Side-chain replacements in an antibody Fv against a vibriobactin-specific isochorismatase

The target was the carrier domain of vibriobactin-specific isochorismatase from Vibrio cholerae serotype O1: KLTGLSLRTMQHDVAAALNLSVDEVDVQENLLFLGLDSIRAIQLLEKWKAQGADISFAQLMEHVTLQQWWQTIQANL

Starting Fv, numbered sequentially along each chain: VH: QVQLVQSGAEVKKPGASVKVSCKASGYTFTKYQIHWVRQAPGQGLEWMGYILPFKGEAKYNEKFKGKATMTSDTSASTAYMELSSLRSDDTAVYYCARPSTSPLLSFGYWGQGTTVTVSS VL: DIVMTQSPSTLSASVGDRVTITCKASQSVLRFFAWYQQKPGKAPKLLISDISKLQSGVPSRFSGSGSGTEFTLTISSLQPDDFATYFCQQSLMRPFTFGQGTKLEIK

All structures and changes in binding were computational predictions, not measurements.

Design 1 changed VH proline 103 to asparagine and VL arginine 31 to histidine. The proline had contacted target Val64 and made a backbone hydrogen bond to Asn30; the arginine had bonded to the backbone of target Glu62. Predicted binding was greatly reduced. No reliable pose emerged, possibly because a loop lost proline's rigidity or histidine lacked arginine's reach.

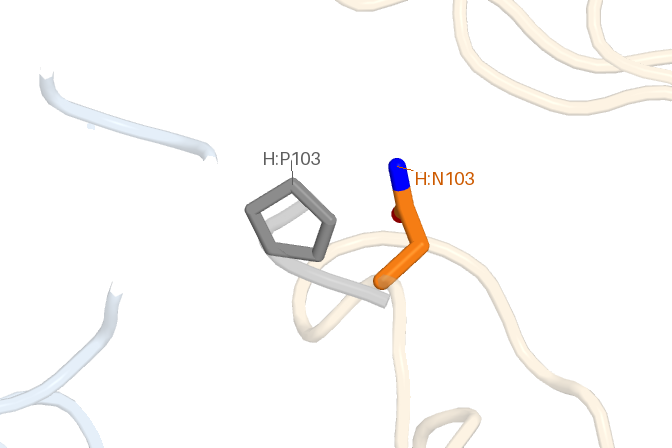
VH proline 103 (gray) to asparagine (orange), with the old binder overlaid on the new pose and no target residue (blue elsewhere) near enough to draw. Only one of the repeated predictions is pictured each time, with dashes for its possible hydrogen bonds; the discussion ignores those that don't recur across predictions.

Design 2 changed VH lysine 31, which had grazed target Glu29 and Phe33, to tyrosine, and VL arginine 31, the partner of target Glu62, to asparagine. The pair was predicted to be strongly deleterious. The complex could not be modelled confidently, leaving no contacts to explain why.

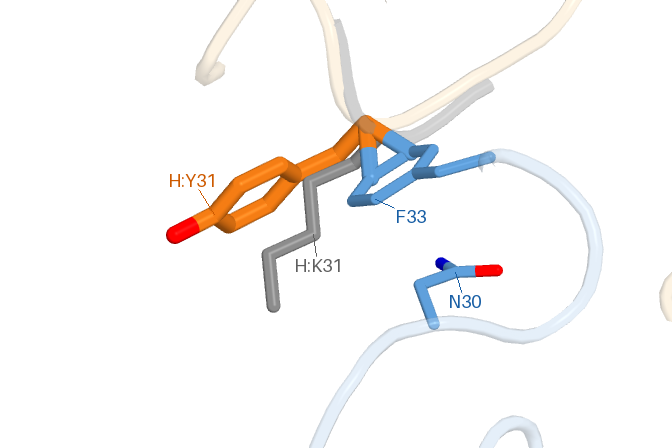
VH lysine 31 to tyrosine, overlaid near target Asn30 and Phe33.

Design 3 changed VH leucine 104 to glycine and VL leucine 30 to phenylalanine. The former had brushed target Leu32 and Val64; the latter had rested against target Phe57, Ala58 and Met61. Predicted binding fell sharply. VL Phe30 missed Met61, while VH Pro99 and Pro103 lost their links to target Phe33 and Asn30, respectively. Glycine may have loosened CDR-H3, or the ring fitted poorly.

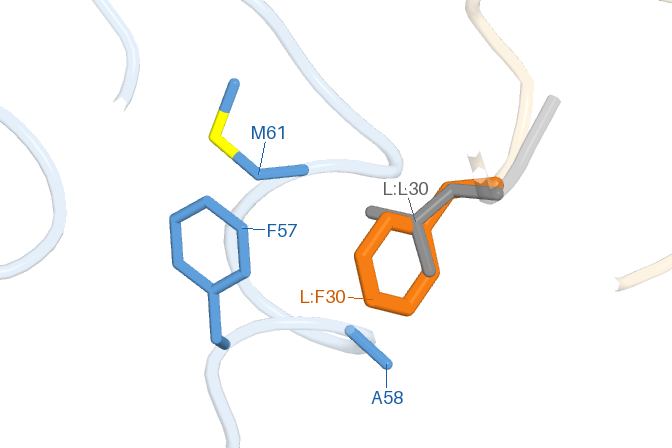
VL leucine 30 to phenylalanine, with target Phe57, Ala58 and Met61.

Design 4 changed VH lysine 31 to tryptophan and VH leucine 104 to isoleucine. Both original residues had made only glancing target contacts. Predicted binding was much reduced. Without a dependable pose, the cause remained unclear.

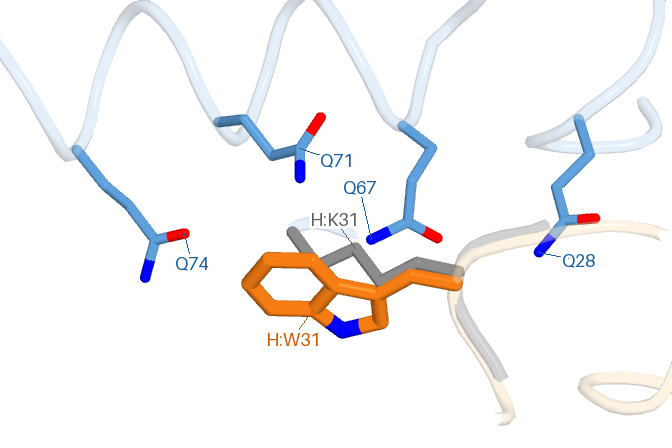
VH lysine 31 to tryptophan, overlaid near target Gln28, Gln67, Gln71 and Gln74.

Design 5 changed VH lysine 55 to arginine and VL phenylalanine 32 to methionine. The lysine had contacted target Leu20 and bonded to the Leu18 backbone; the ring had lain against target Leu32 and Met61. The combination was predicted to be highly deleterious. The pose shifted, VH Arg55 made only slight contacts, and VL Met32 met target Ser38 and Phe57 instead. Either original residue may have helped orient the Fv.

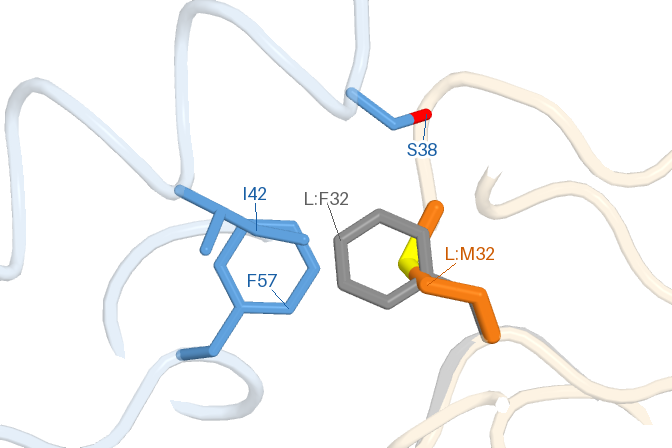
VL phenylalanine 32 to methionine, overlaid near target Ser38, Ile42 and Phe57.

Design 6 changed VL leucine 92 to tryptophan and VL methionine 93 to alanine. The leucine had contacted target Phe57 and made a backbone hydrogen bond to Ser38; the methionine had skimmed target Ser38 and Ile39. Predicted binding dropped steeply. Tryptophan covered target Ser38, Phe57 and Met61, but VL Leu30 lost Phe57 and VH Pro103 lost its contacts, suggesting that the bulky ring displaced other packing.

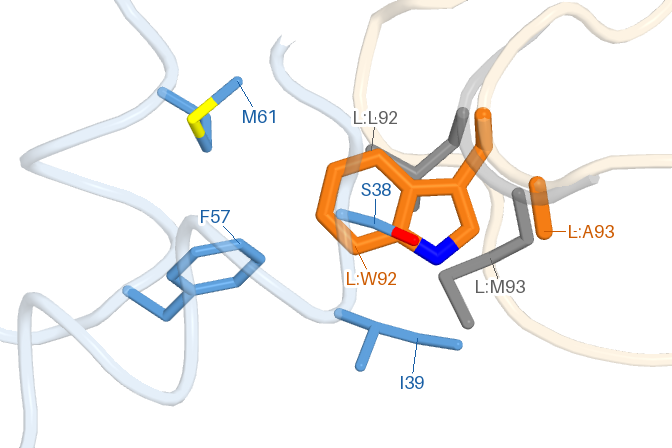
VL leucine 92 to tryptophan and methionine 93 to alanine, with target Ser38, Ile39, Phe57 and Met61.

Design 7 changed VH tyrosine 32, which had lain against target Phe33, to phenylalanine, and VL methionine 93, near target Ser38 and Ile39, to threonine. Predicted binding was greatly reduced. The Phe33 contact persisted and threonine hydrogen-bonded to Ser38, but VL Leu30 and Leu92 lost target Ala58 and Phe57, respectively. The polar bond perhaps failed to offset lost hydrophobic packing.

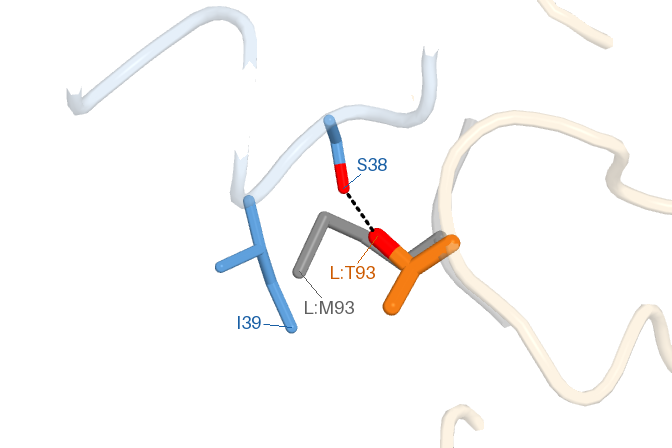
VL methionine 93 to threonine, with target Ser38 and Ile39.

Design 8 changed VH phenylalanine 54 to leucine and VL leucine 30 to isoleucine. The ring had covered target Leu20 and Leu34, and the original leucine target Phe57, Ala58 and Met61. These replacements were predicted to be strongly deleterious. VH Leu54 scarcely reached Leu20, VL Ile30 missed Phe57, and CDR-H3 lost its packing with target Phe33. These losses probably outweighed a new salt bridge between VL Arg31 and target Glu62.

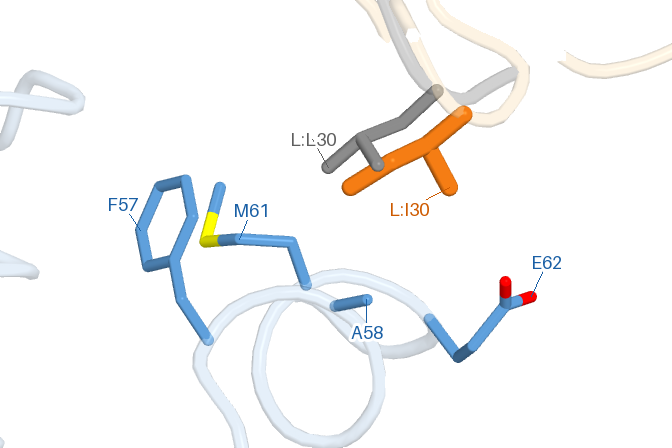
VL leucine 30 to isoleucine, with target Phe57, Ala58, Met61 and Glu62.

Design 9 changed VL arginine 94, which had formed a salt bridge with target Asp37, to isoleucine. Predicted binding improved, and this design became the baseline. Isoleucine hardly touched Asp37, but VH Lys59 took over the salt bridge and hydrogen-bonded to the backbone of target Gly35. Removing arginine plausibly let a better-placed positive charge engage this loop.

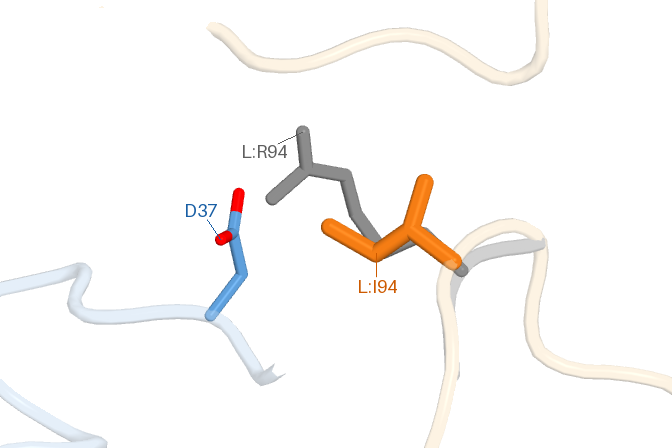
VL arginine 94 to isoleucine, with target Asp37.

Design 10 changed VH lysine 31, which had grazed target Phe33, to leucine, and VH leucine 105, seated against target Leu32 and Phe33, to tyrosine. Predicted binding fell far below the baseline. The pose was uncertain; tyrosine may have been too large for the leucine's site, although neither replacement was tested alone.

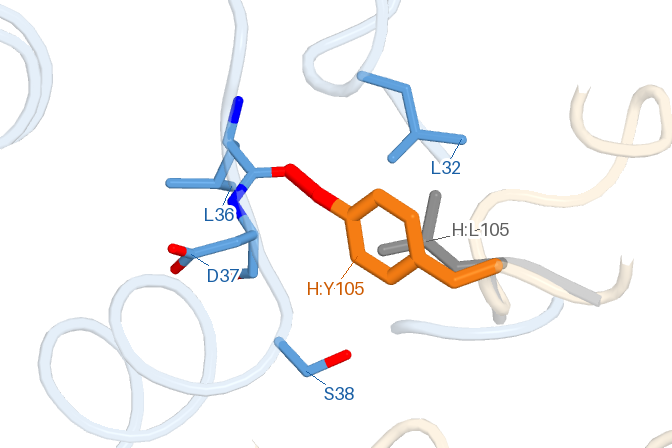
VH leucine 105 to tyrosine, overlaid near target Leu32, Leu36, Asp37 and Ser38.

Design 11 changed VH proline 99, which had contacted target Phe33, to leucine, and VL leucine 92, the partner of target Ser38 and Phe57, to tyrosine. Predicted binding was sharply reduced. Both positions kept their partners, but despite gains elsewhere, VH Phe54 lost target Leu34, and VH Lys59 and Pro103 lost hydrogen bonds. The larger residues may have disturbed neighboring loops.

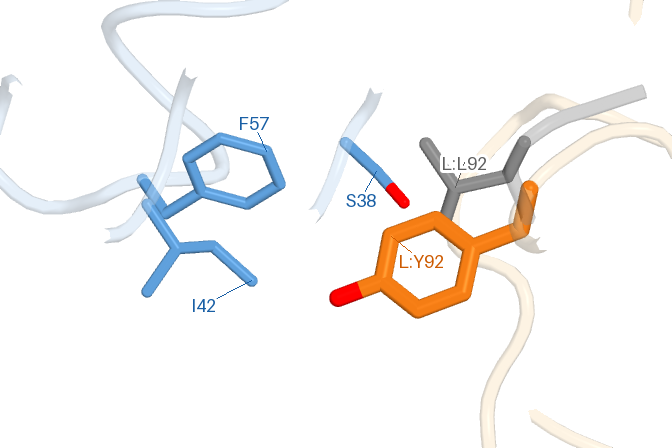
VL leucine 92 to tyrosine, with target Ser38, Ile42 and Phe57.

Design 12 changed VH proline 103, which had engaged target Asn30 and Val64, to tryptophan. This single replacement was predicted to be highly deleterious. As in design 1, no reliable pose was found, suggesting that CDR-H3 depended on proline's compact, constrained shape.

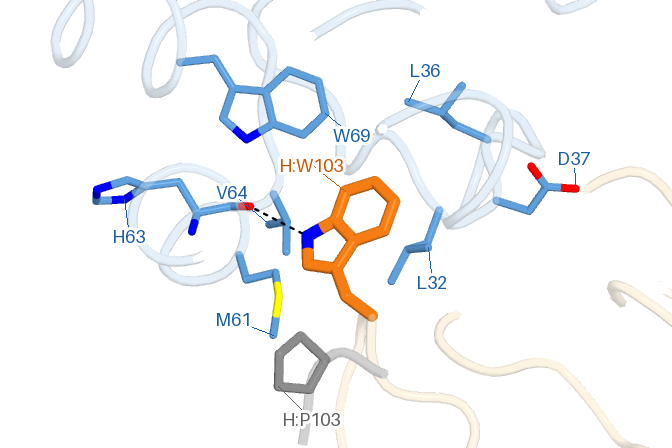
VH proline 103 to tryptophan, overlaid near target residues including Leu32, Met61, Val64 and Trp69.

Design 13 changed VH threonine 101, which had no persistent target contact, to aspartate, and VL phenylalanine 32, against target Leu32 and Met61, to tyrosine. Predicted binding improved slightly, and both replacements entered the baseline. Tyrosine preserved the ring contacts and added a hydrogen bond to the Met61 backbone. That bond was the likelier cause, since aspartate made no stable contact, but the effects were not separated.

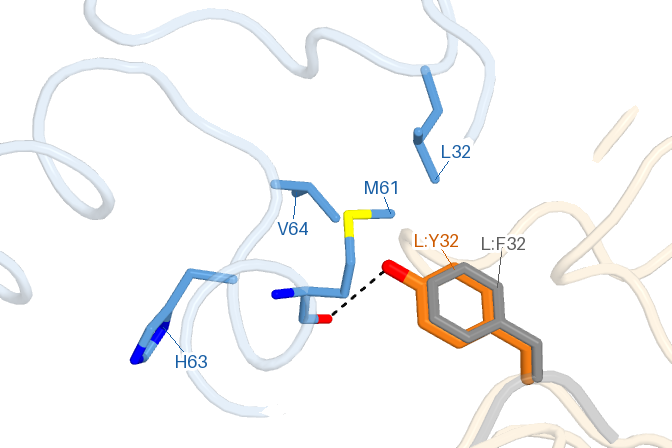
VL phenylalanine 32 to tyrosine, with target Leu32, Met61, His63 and Val64.

Design 14 changed VH phenylalanine 54, which had covered target Leu20 and Leu34, to arginine. The replacement was predicted to be neutral and was not retained. Arginine kept the Leu34 contact, bonded to the backbone of target Glu24 and formed a salt bridge with target Glu29. These polar interactions apparently compensated for the ring.

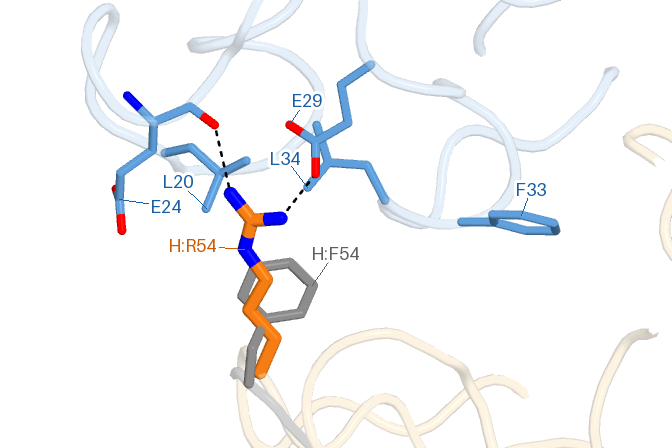
VH phenylalanine 54 to arginine, with target Leu20, Glu24, Glu29, Phe33 and Leu34.

Design 15 changed VH glutamine 33 and VH leucine 52 to methionine. The glutamine had hydrogen-bonded to the backbone of target Leu32, and the leucine had contacted target Gly35. Predicted binding was essentially unchanged, and the baseline stood. VH Met52 still met Gly35, while VH Met33 lay against target Phe33, perhaps trading the hydrogen bond for packing of similar value.

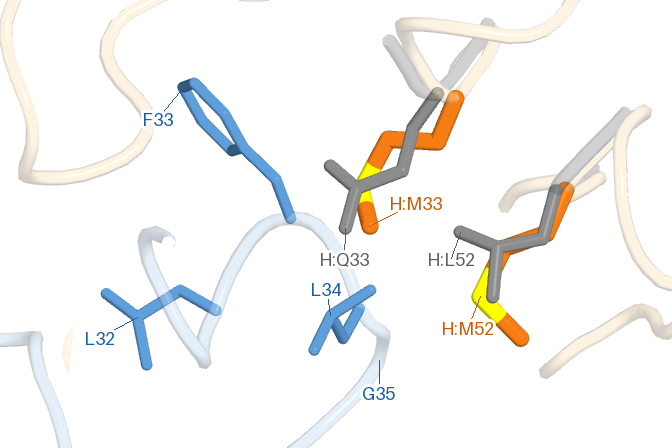
VH glutamine 33 and leucine 52 to methionine, with target Leu32, Phe33, Leu34 and Gly35.

Design 16 changed VH leucine 104, which had brushed target Leu32 and Val64, to arginine, and VL methionine 93, by now against target Ser38, to phenylalanine. The pair was predicted to be slightly beneficial and joined the baseline. Arginine hydrogen-bonded to the backbone of target Glu62, and phenylalanine spread across target Ser38, Ile39, Ile42 and Phe57. Either the bond or fuller coverage of this largely hydrophobic patch could explain the gain.

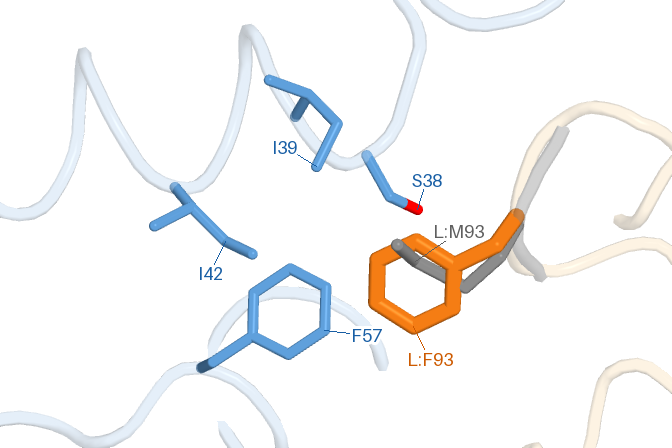
VL methionine 93 to phenylalanine, with target Ser38, Ile39, Ile42 and Phe57.

Design 17 changed VH glutamine 33, bonded to the backbone of target Leu32, to valine, and VH proline 99, against target Phe33, to aspartate. Predicted binding was reduced. Valine could not supply the hydrogen bond, aspartate placed a charge against Phe33, and VH Lys55 and Lys59 lay near the similarly charged target Arg40. Each may have contributed.

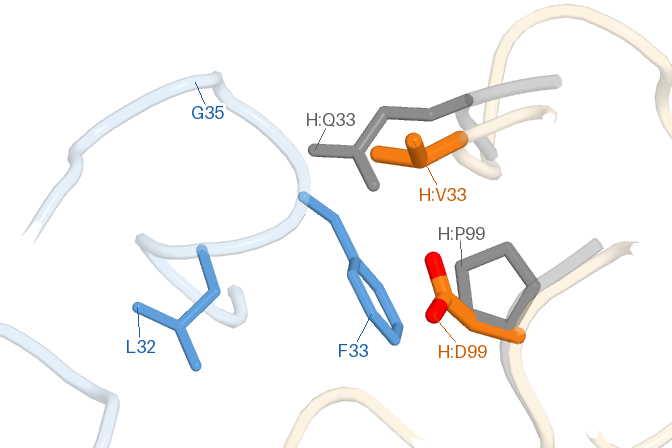
VH glutamine 33 to valine and proline 99 to aspartate, with target Leu32, Phe33 and Gly35.

Design 16 was best overall, with predicted binding greatly improved over the start. It carried VH Asp101 and Arg104 and VL Tyr32, Phe93 and Ile94: VH: QVQLVQSGAEVKKPGASVKVSCKASGYTFTKYQIHWVRQAPGQGLEWMGYILPFKGEAKYNEKFKGKATMTSDTSASTAYMELSSLRSDDTAVYYCARPSDSPRLSFGYWGQGTTVTVSS VL: DIVMTQSPSTLSASVGDRVTITCKASQSVLRYFAWYQQKPGKAPKLLISDISKLQSGVPSRFSGSGSGTEFTLTISSLQPDDFATYFCQQSLFIPFTFGQGTKLEIK

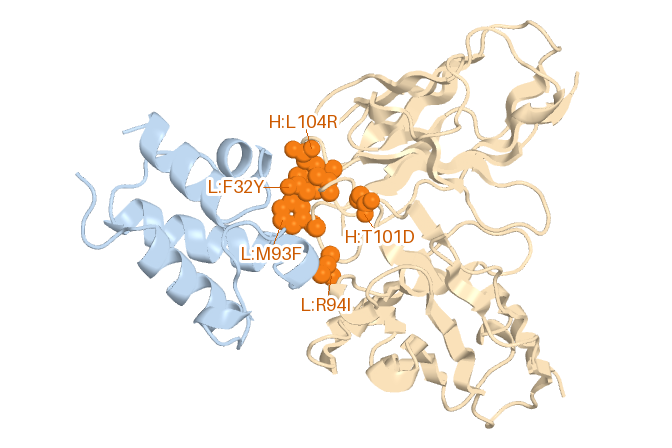
The final complex, with the target pale blue, the Fv pale orange and side chains differing from the start as orange spheres.

The predictions favored hydrophobic coverage of two target surfaces. VH Tyr32, Pro99 and Leu105 covered the patch formed by target Leu32 and Phe33, while VL Leu30, Tyr32, Leu92 and Phe93 covered the helices bearing target Ile39, Ile42, Phe57 and Met61. Leucine appeared to suit VL positions 30 and 92, and aromatic rings VL positions 32 and 93.

The favored polar contacts mostly reached the target backbone, from VH Gln33, Lys55, Lys59 and Arg104 and VL Tyr32. Target Asp37 was predicted to be better served by VH Lys59, with isoleucine rather than arginine at VL position 94. VH position 54 accepted phenylalanine or arginine, and VH position 33 glutamine or methionine.

The predictions argued most directly against replacing VH Pro103. On the weaker evidence of paired replacements, they also disfavored replacing VH Pro99 or VL Arg31, shortening VH position 33 or VL position 93, and placing aromatic rings at VH position 105 or VL positions 30 and 92.